# Antibody substitutions at a strand surface of the ATP synthase epsilon subunit

The surface this antibody Fv covers is mostly β-strand, mixing hydrophobic and acidic side chains, with loops and a helical patch alongside. It belongs to the epsilon subunit of ATP synthase F1 from the canis group. Every structure and verdict here reflects how a prediction model sees the interface, and none comes from an experiment.

Target sequence: MKYLSVEFITPDAFLEVTNVLSITSYTVDGEFVILPGHEKYIIELRSGIIKLKVDTGLSLFYILNPILKVDLYNCKILANQFINACDVNAVILKKYKQDIEKILHCISDKALLKMAQMQLNFINQIVS

Starting Fv: VH: EVQLVESGGGLVQPGGSLRLSCAASGFTVSERVIHWVRQAPGKGLEWVAAISPSSGRTYYADSVKGRFTISADTSKNTAYLQMNSLRAEDTAVYYCSRTVHYNGLGVWGQGTLVTVSS VL: DIQMTQSPSSLSASVGDRVTITCRASQDPSSYVAWYQQKPGKAPKLLIYSADRLQSGVPSRFSGSRSGTDFTLTISSLQPEDFATYYCQQQARRSWTFGQGTKVEIK

In silico complex, binder last:
Amino acid sequence: MKYLSVEFITPDAFLEVTNVLSITSYTVDGEFVILPGHEKYIIELRSGIIKLKVDTGLSLFYILNPILKVDLYNCKILANQFINACDVNAVILKKYKQDIEKILHCISDKALLKMAQMQLNFINQIVS
Amino acid sequence: EVQLVESGGGLVQPGGSLRLSCAASGFTVSERVIHWVRQAPGKGLEWVAAISPSSGRTYYADSVKGRFTISADTSKNTAYLQMNSLRAEDTAVYYCSRTVHYNGLGVWGQGTLVTVSS
Amino acid sequence: DIQMTQSPSSLSASVGDRVTITCRASQDPSSYVAWYQQKPGKAPKLLIYSADRLQSGVPSRFSGSRSGTDFTLTISSLQPEDFATYYCQQQARRSWTFGQGTKVEIK
């Protein structure tokens, strides 16, 4: 049995995906593929799409500000947010966008404002 | 062969403290998220806390935040729930559980009873 | 938090009946809803994960489905061992909330 176990982790949620045959992700330097048995490694990925090949097909996720850690058969992806592409719902994303837009006028801290703008850009990328 | 065994339950007075243990076998506790779920007598299931031991992230229900602390000790392959400032409404059977596919809680211990009574 | 409103709270049925239990989520949990069976004095048992995927070792008479924020557990032909309490749970984000349960009893 040669599978990866992948855990997506955010401040308020997580998702575990098992029976993963490969992970295709992207860095500033290009495509990065992880297979079961991969040596211990930590890398910052580009925000956008990550592809998980599972025994039943292909699972796509949109990820924001991800750091990937792998050790042999275990992979952890720490991110600000993740969304399964098959679960993208335009109504929900419109609501998230509206919630962020409501608070933009109240944000005075520069770091928090940058985070809010990044989330808006991420949502706009998914719905486009 | 994958097992979780809870221990540490008992009778405790209101305001007291108790530490529950969840000993894992057949897997390494750092490989999966561990949950505590409780069930008051005659009532439904209530999620209490979760830990991702590999990332160190912890999550708590609002009803226990500030009073309960979830932790894991990978050298002992055990997760813990430290319960402080206990109240009568914390009386329940406490289950530890492990995730399997897509966050499903597929491995459960048999539970340990905590009774908070004067 | 995402609230899970489960219905009915109880039902009586005969062996062979088709039983349907519904959970409504207050906010969209995507497909991350699980169903559990619990018998008295026992820990819960996972039946369905990811809304419609059958856990290994669970009989095929159990199935799950999703329509929007409504999630359904169906037992196509109730068996004597199926008299139990059933819970749904959203698994998308904290607080990973359970429904209040549905007790299935012999008519």
């Amino acid at each position: 049995m040669k599978y990866l176990s992948v855990e997506f982790i955010t401040p308020d949620a997580f998702l575990e995906v098992t029976n993963v045959l490969s992970i295709t992700s992207y860095t500033v330097d290009g495509e990065f593929v992880i297979l079961p048995g991969h040596e211990k490694y930590i890398i910052e990925l580009r925000s956008g799409i990550i592809k998980l090949k599972v025994d039943t097909g292909l699972s796509l996720f949109y990820i924001l500000n991800p750091i990937l850690k792998v050790d042999l058969y275990n992979c952890k992806i720490l991110a600000n947010q993740f969304i399964n592409a098959c679960d993208v719902n335009a109504v929900i994303l419109k609501k998230y966008k509206q919630d962020i837009e409501k608070i933009l006028h109240c944000i005075s801290d520069k770091a928090l404002l940058k985070m809010a703008q990044m989330q808006l850009n991420f949502i706009n990328q998914i719905v486009s | 062969e994958v097992q979780l065994v809870e221990s540490g339950g008992g009778l405790v007075q209101p305001g007291g403290s108790l530490r529950l243990s969840c000993a894992a076998s057949g897997f390494t506790v750092s490989e999966r998220v561990i949950h505590w779920v409780r069930q008051a007598p005659g009532k439904g299931l209530e999620w209490v806390a979760a830990i991702s031991p590999s990332s160190g992230r912890t999550y708590y229900a609002d009803s226990v935040k500030g009073r309960f602390t979830i932790s894991a000790d990978t050298s002992k392959n055990t997760a813990y729930l430290q319960m402080n400032s206990l109240r009568a409404e914390d009386t329940a059977v406490y289950y530890c559980s492990r995730t399997v596919h897509y966050n499903g809680l597929g491995v459960w211990g048999q539970g340990t009873l905590v009774t908070v009574s004067s | 938090d995402i609230q899970m409103t489960q219905s009915p709270s109880s039902l009586s049925a005969s062996v062979g009946d088709r039983v349907t239990i519904t959970c409504r989520a207050s906010q969209d949990p995507s497909s991350y809803v699980a169903w559990y069976q619990q018998k008295p004095g026992k820990a819960p048992k996972l039946l369905i994960y990811s809304a419609d995927r059958l856990q290994s070792g669970v009989p095929s008479r159990f199935s799950g489905s999703r329509s929007g924020t409504d999630f359904t557990l169906t037992i196509s032909s109730l068996q004597p061992e199926d008299f139990a309490t059933y819970y749904c749970q959203q698994q998308a984000r904290r607080s990973w909330t359970f429904g209040q349960g549905t007790k299935v009893e012999i008519k």

H: and L: mark the binder's heavy and light chains, and unprefixed residues belong to the target. Numbering is sequential along each chain rather than following an antibody scheme. Each mutant is built on the current lead, initially the starting Fv.

## Mutant 1: H:Glu31→Arg

The predicted verdict on H:Glu31→Arg is neutral for binding. In CDR-H1, the glutamate only grazes Glu16 and Asn74, while arginine rests against Asn74. Reversing the charge brings no salt bridge, which may explain the indifference. The substitution is not kept.

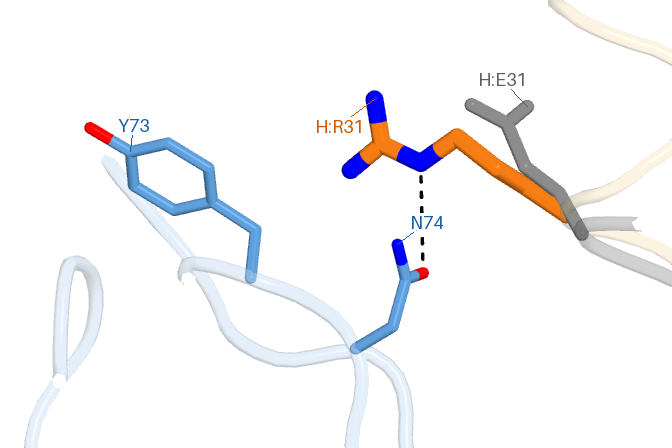
H:Glu31→Arg near Tyr73 and Asn74, with the old side chain gray, the new one orange and target residues blue. Each close-up shows one of several predicted models, with close polar atoms joined by dashes; the description keeps to bonds found in a majority of the models.

## Mutant 2: H:Tyr102→Phe

Relative to the current lead, H:Tyr102→Phe seems to leave modelled complex formation unaffected. This CDR-H3 tyrosine lies on Leu15 and Val17 and pairs its backbone with that of Glu16. The phenylalanine cannot be placed reliably, so contacts offer no explanation. The current lead stands.

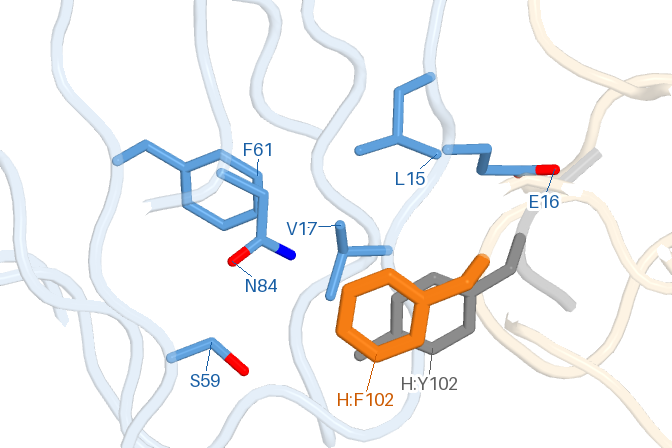
H:Tyr102→Phe beside Leu15, Glu16, Val17 and Ser59.

## Mutant 3: H:Arg57→Leu and H:Val100→Ala

Together, H:Arg57→Leu and H:Val100→Ala are predicted to benefit binding. In CDR-H2, leucine gives up arginine's hydrogen bond to the Thr10 backbone but still touches Ile9, a natural hydrophobic partner. In CDR-H3, valine's marginal contacts give way to a hydrogen bond from the alanine backbone to Thr18, while H:His101 loses its own bond to Thr18. Either substitution could be responsible, and both carry forward.

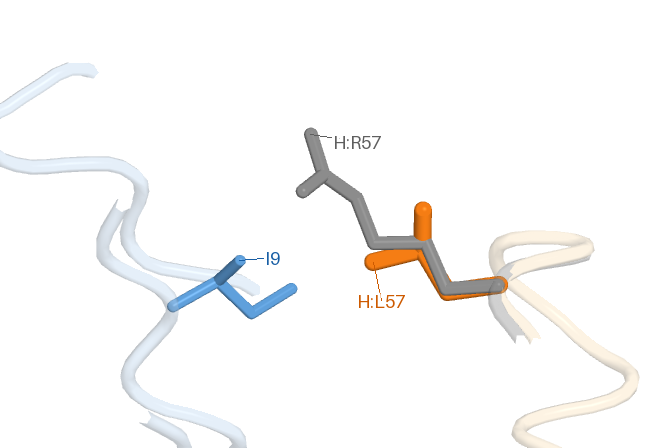
H:Arg57→Leu next to Ile9, with the old binder overlaid on the new pose.

## Mutant 4: H:Asn103→Phe, L:Ser30→Tyr and L:Tyr32→Phe

In this binder, combining H:Asn103→Phe, L:Ser30→Tyr and L:Tyr32→Phe reduces predicted binding. The new rings reach additional hydrophobic residues, including Phe61, Phe82 and Ile83. However, the asparagine's side-chain hydrogen bonds to the Phe14 and Glu16 backbone disappear, as does the backbone pairing of H:Tyr102 with Glu16. Extra packing apparently cannot replace those bonds, though no single substitution can be blamed. All three are dropped.

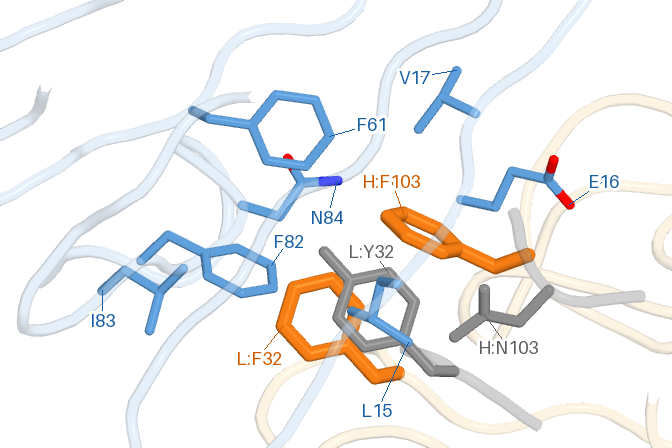
H:Asn103→Phe and L:Tyr32→Phe among Leu15, Val17, Phe61, Phe82 and Ile83.

## Mutant 5: H:His101→Gln

With H:His101→Gln, computed binding improves. Histidine only skims Glu16, Thr18 and Asn19, whereas glutamine settles against Val17 and Thr18 and hydrogen-bonds to both the backbone and side chain of Thr18. The flexible amide probably reaches partners that the ring cannot. This mutant becomes the current lead.

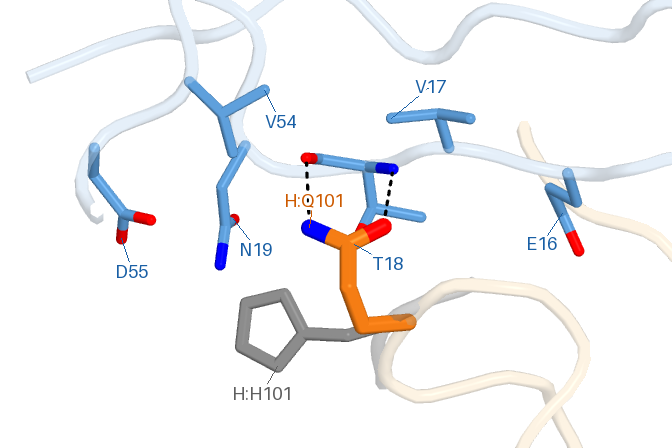
H:His101→Gln near Val17, Thr18 and Asn19.

## Mutant 6: H:Ala100→Pro

With H:Ala100→Pro, the binder is expected to grip the target far worse. Alanine bonds to Thr18 through its backbone. Proline lacks an amide hydrogen and restricts loop geometry, either of which could matter, but its modelled position is too uncertain to tell. Alanine stays.

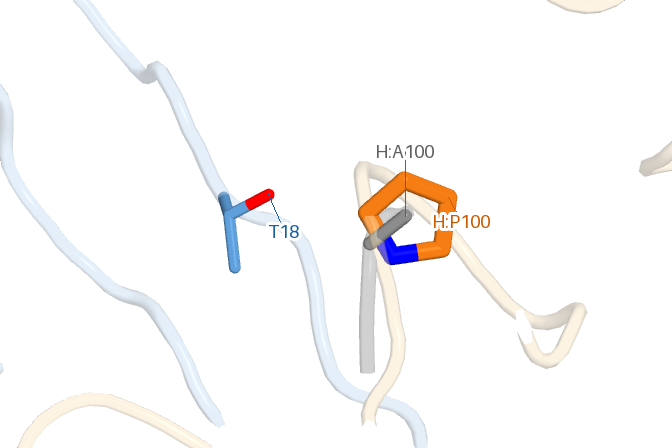
H:Ala100→Pro beside Thr18.

## Mutant 7: H:Ser54→Arg and L:Arg93→Lys

For H:Ser54→Arg with L:Arg93→Lys, the prediction is a less stable complex. The CDR-H2 serine hydrogen-bonds to Asn74 and Lys76. Arginine instead engages Ser5 and forms salt bridges with Glu7 and Glu16, while H:Ser55 comes off Lys76. The light-chain position stays marginal near Asp12. Losing the Lys76 contacts may outweigh the new salt bridges, although the substitutions are not tested separately. Neither is kept.

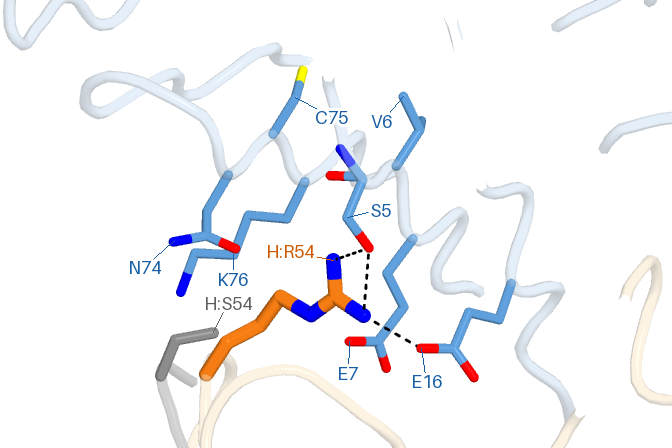
H:Ser54→Arg among Ser5, Glu7, Glu16, Asn74 and Lys76.

## Mutant 8: H:Pro53→Lys, H:Tyr102→Phe and L:Val33→Arg

Against the current lead, H:Pro53→Lys, H:Tyr102→Phe and L:Val33→Arg together seem to favor complex formation in the model. Phenylalanine keeps tyrosine's contacts with Leu15, Glu16 and Val17 but lacks its hydrogen bond to Ser59. The other two positions make no consistent target contact before or after.

Elsewhere, H:Arg32 gains a salt bridge with Glu16, and framework residue L:Arg66 bonds to the Cys86 backbone. The benefit may therefore be indirect, and its source is unresolved. All three carry forward.

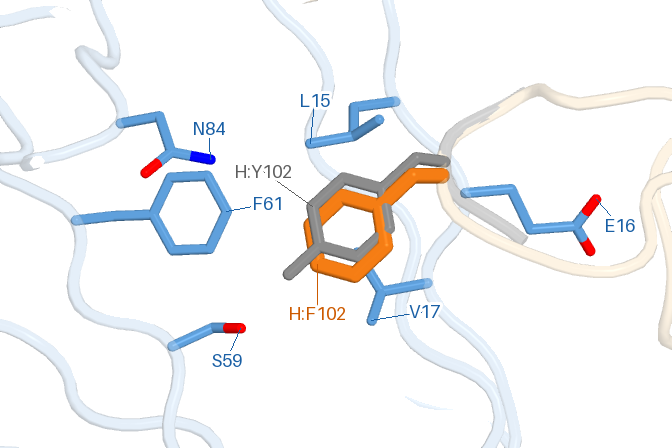
H:Tyr102→Phe with Leu15, Val17, Ser59 and Phe61.

## Mutant 9: H:Phe102→Tyr and L:Asp28→Lys

Applied together, H:Phe102→Tyr and L:Asp28→Lys are predicted to be detrimental to binding. Tyrosine restores the Ser59 bond, lysine loses aspartate's faint contact with Ile92, and H:Asn103 no longer pairs its backbone with Glu16. Since the ring swap alone is neutral in mutant 2, the lysine is a plausible cause, but the backgrounds differ. Both are discarded.

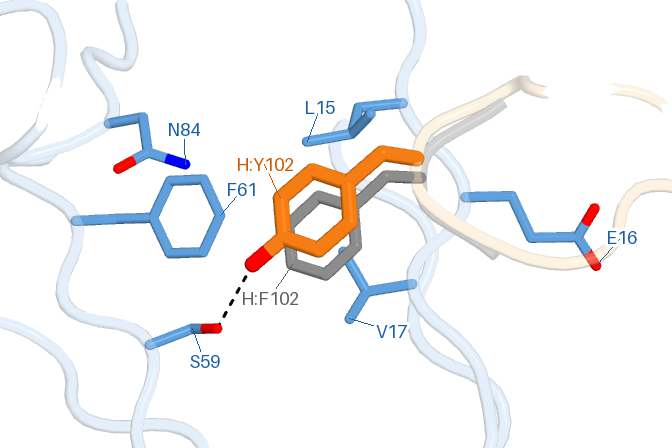
H:Phe102→Tyr near Leu15, Glu16, Val17 and Ser59.

## Mutant 10: H:Asn103→Asp and H:Gly106→Ala

Here, H:Asn103→Asp plus H:Gly106→Ala sharply reduces predicted binding. Asparagine's bonds to the Phe14 and Glu16 backbone vanish, leaving aspartate just brushing Leu15. A carboxylate cannot donate hydrogen bonds and may be repelled by Glu16. Neither glycine nor alanine at H:106 engages the target, though the added methyl could disturb the loop. The current lead is unchanged.

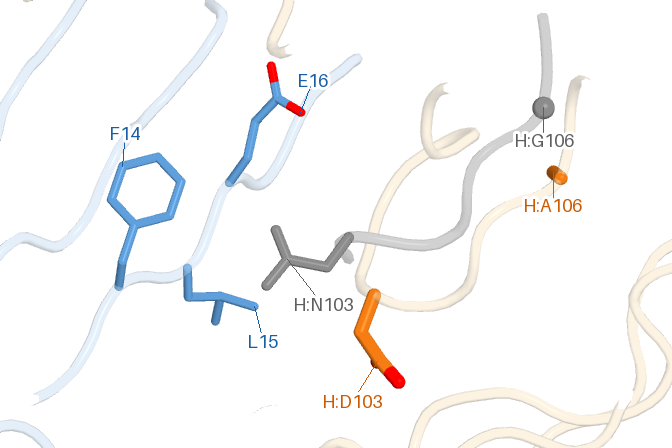
H:Asn103→Asp and H:Gly106→Ala with Phe14, Leu15 and Glu16.

## Mutant 11: H:His35→Val

With H:His35→Val, modelled binding weakens greatly. Histidine sits against Phe14, which the shorter valine does not reach. CDR-H3 also loses contacts with Glu16 and Thr18, suggesting that the histidine helps position that loop. Histidine is retained.

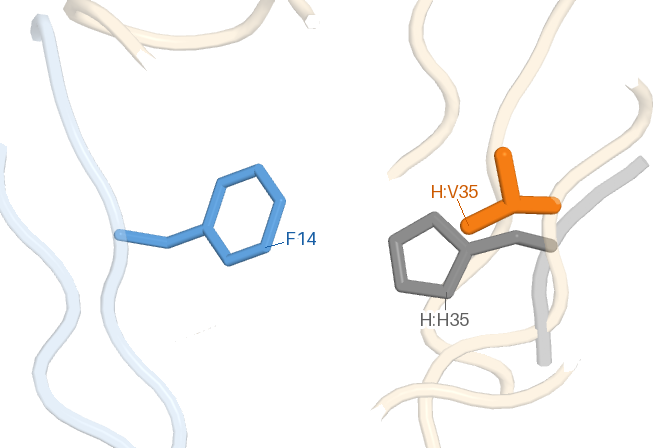
H:His35→Val next to Phe14.

## Mutant 12: H:Arg32→Asn

With H:Arg32→Asn, the predicted grip on the target is much poorer. Arginine lies across Glu16 and Thr18 and forms a salt bridge with Glu16, whereas asparagine only hydrogen-bonds to Glu16. Both reach and charge likely matter, and arginine stays.

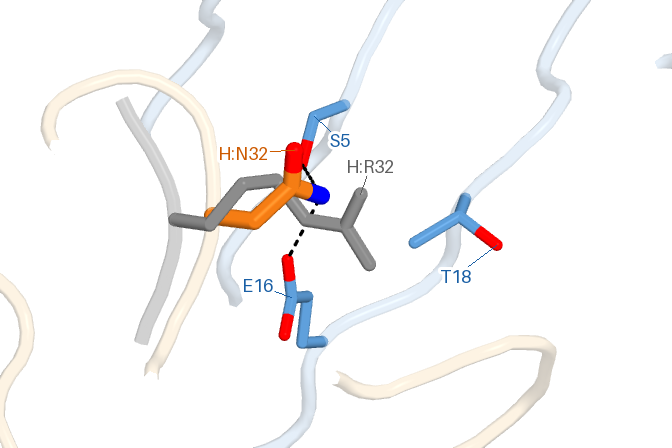
H:Arg32→Asn near Ser5, Glu16 and Thr18.

## Mutant 13: L:Tyr32→Gly

L:Tyr32→Gly is computed to destabilize binding. The CDR-L1 ring covers Leu15 and Phe82, and glycine touches neither. L:Ser30 and L:Ser31 also lose contacts with Asp87, perhaps because the loop becomes more flexible. Tyrosine is kept.

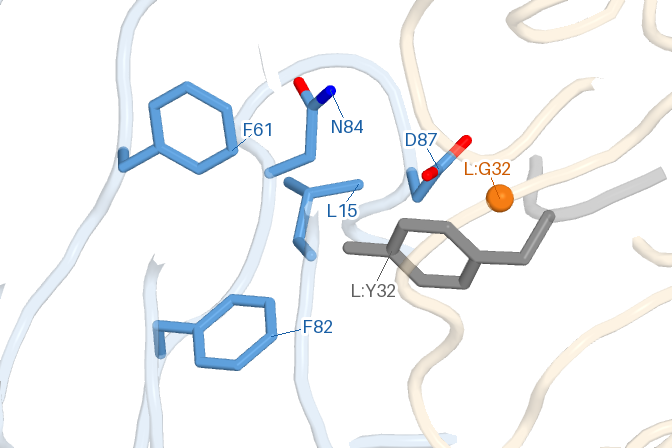
L:Tyr32→Gly beside Leu15, Phe82 and Asp87.

## Mutant 14: H:Arg32→Met, H:Leu57→Gly and L:Arg53→Leu

Compared with the current lead, H:Arg32→Met, H:Leu57→Gly and L:Arg53→Leu strongly disfavor modelled complex formation. Methionine still touches Thr18 but forfeits the Glu16 salt bridge, glycine loses Ile9, and the light-chain leucine drops a glancing contact with Thr56. The lost charge echoes mutant 12, though the other substitutions may contribute. None is kept.

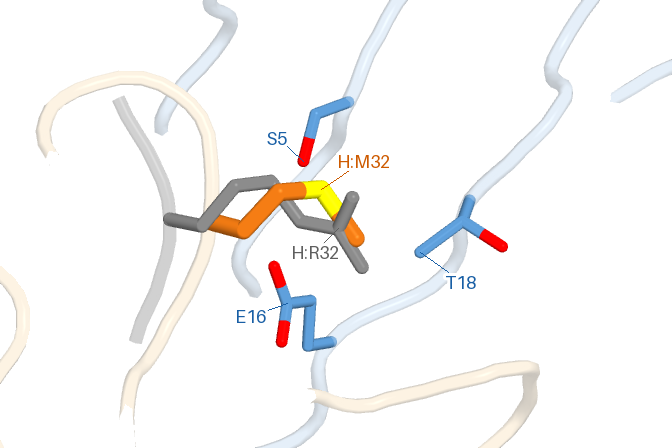
H:Arg32→Met near Ser5, Glu16 and Thr18.

## The resulting design and what the target wants

The best design is mutant 8, predicted to bind far better than the starting Fv, with a confidently modelled interface. It carries H:Pro53→Lys, H:Arg57→Leu, H:Val100→Ala, H:His101→Gln, H:Tyr102→Phe and L:Val33→Arg.

Final Fv: VH: EVQLVESGGGLVQPGGSLRLSCAASGFTVSERVIHWVRQAPGKGLEWVAAISKSSGLTYYADSVKGRFTISADTSKNTAYLQMNSLRAEDTAVYYCSRTAQFNGLGVWGQGTLVTVSS VL: DIQMTQSPSSLSASVGDRVTITCRASQDPSSYRAWYQQKPGKAPKLLIYSADRLQSGVPSRFSGSRSGTDFTLTISSLQPEDFATYYCQQQARRSWTFGQGTKVEIK

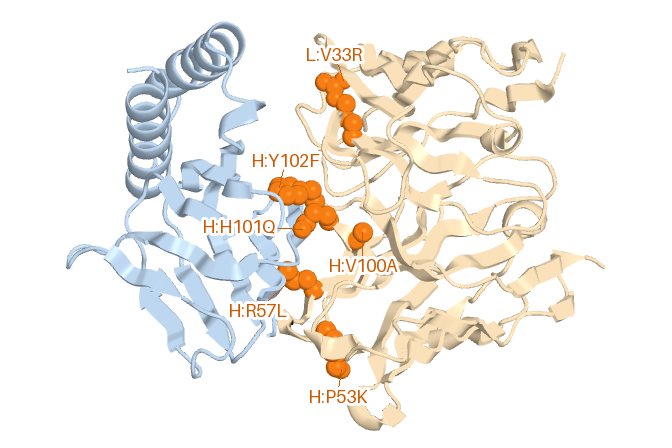
The whole final complex, with the target pale blue, the binder pale orange and side chains that differ from the start as orange spheres.

The predictions favor a CDR-H3 that hydrogen-bonds along the target from Phe14 to Thr18. That means alanine at H:100, neutral amides at H:101 and H:103, and an aromatic ring at H:102 over Leu15 and Val17. Around this core, they favor a long, positive side chain at H:32 for Glu16, histidine at H:35 against Phe14, and an aromatic at L:32 over Leu15 and Phe82.

Leucine at H:57 and a small polar residue at H:54 also look suitable, though that evidence, like the case for H:Ala100 over valine and for H:Asn103, comes from combined substitutions. The predictions argue against proline at H:100, an acid or bulky ring at H:103, and shortening H:Arg32, H:His35 or L:Tyr32. They also discourage trading established hydrogen bonds for extra packing or new salt bridges.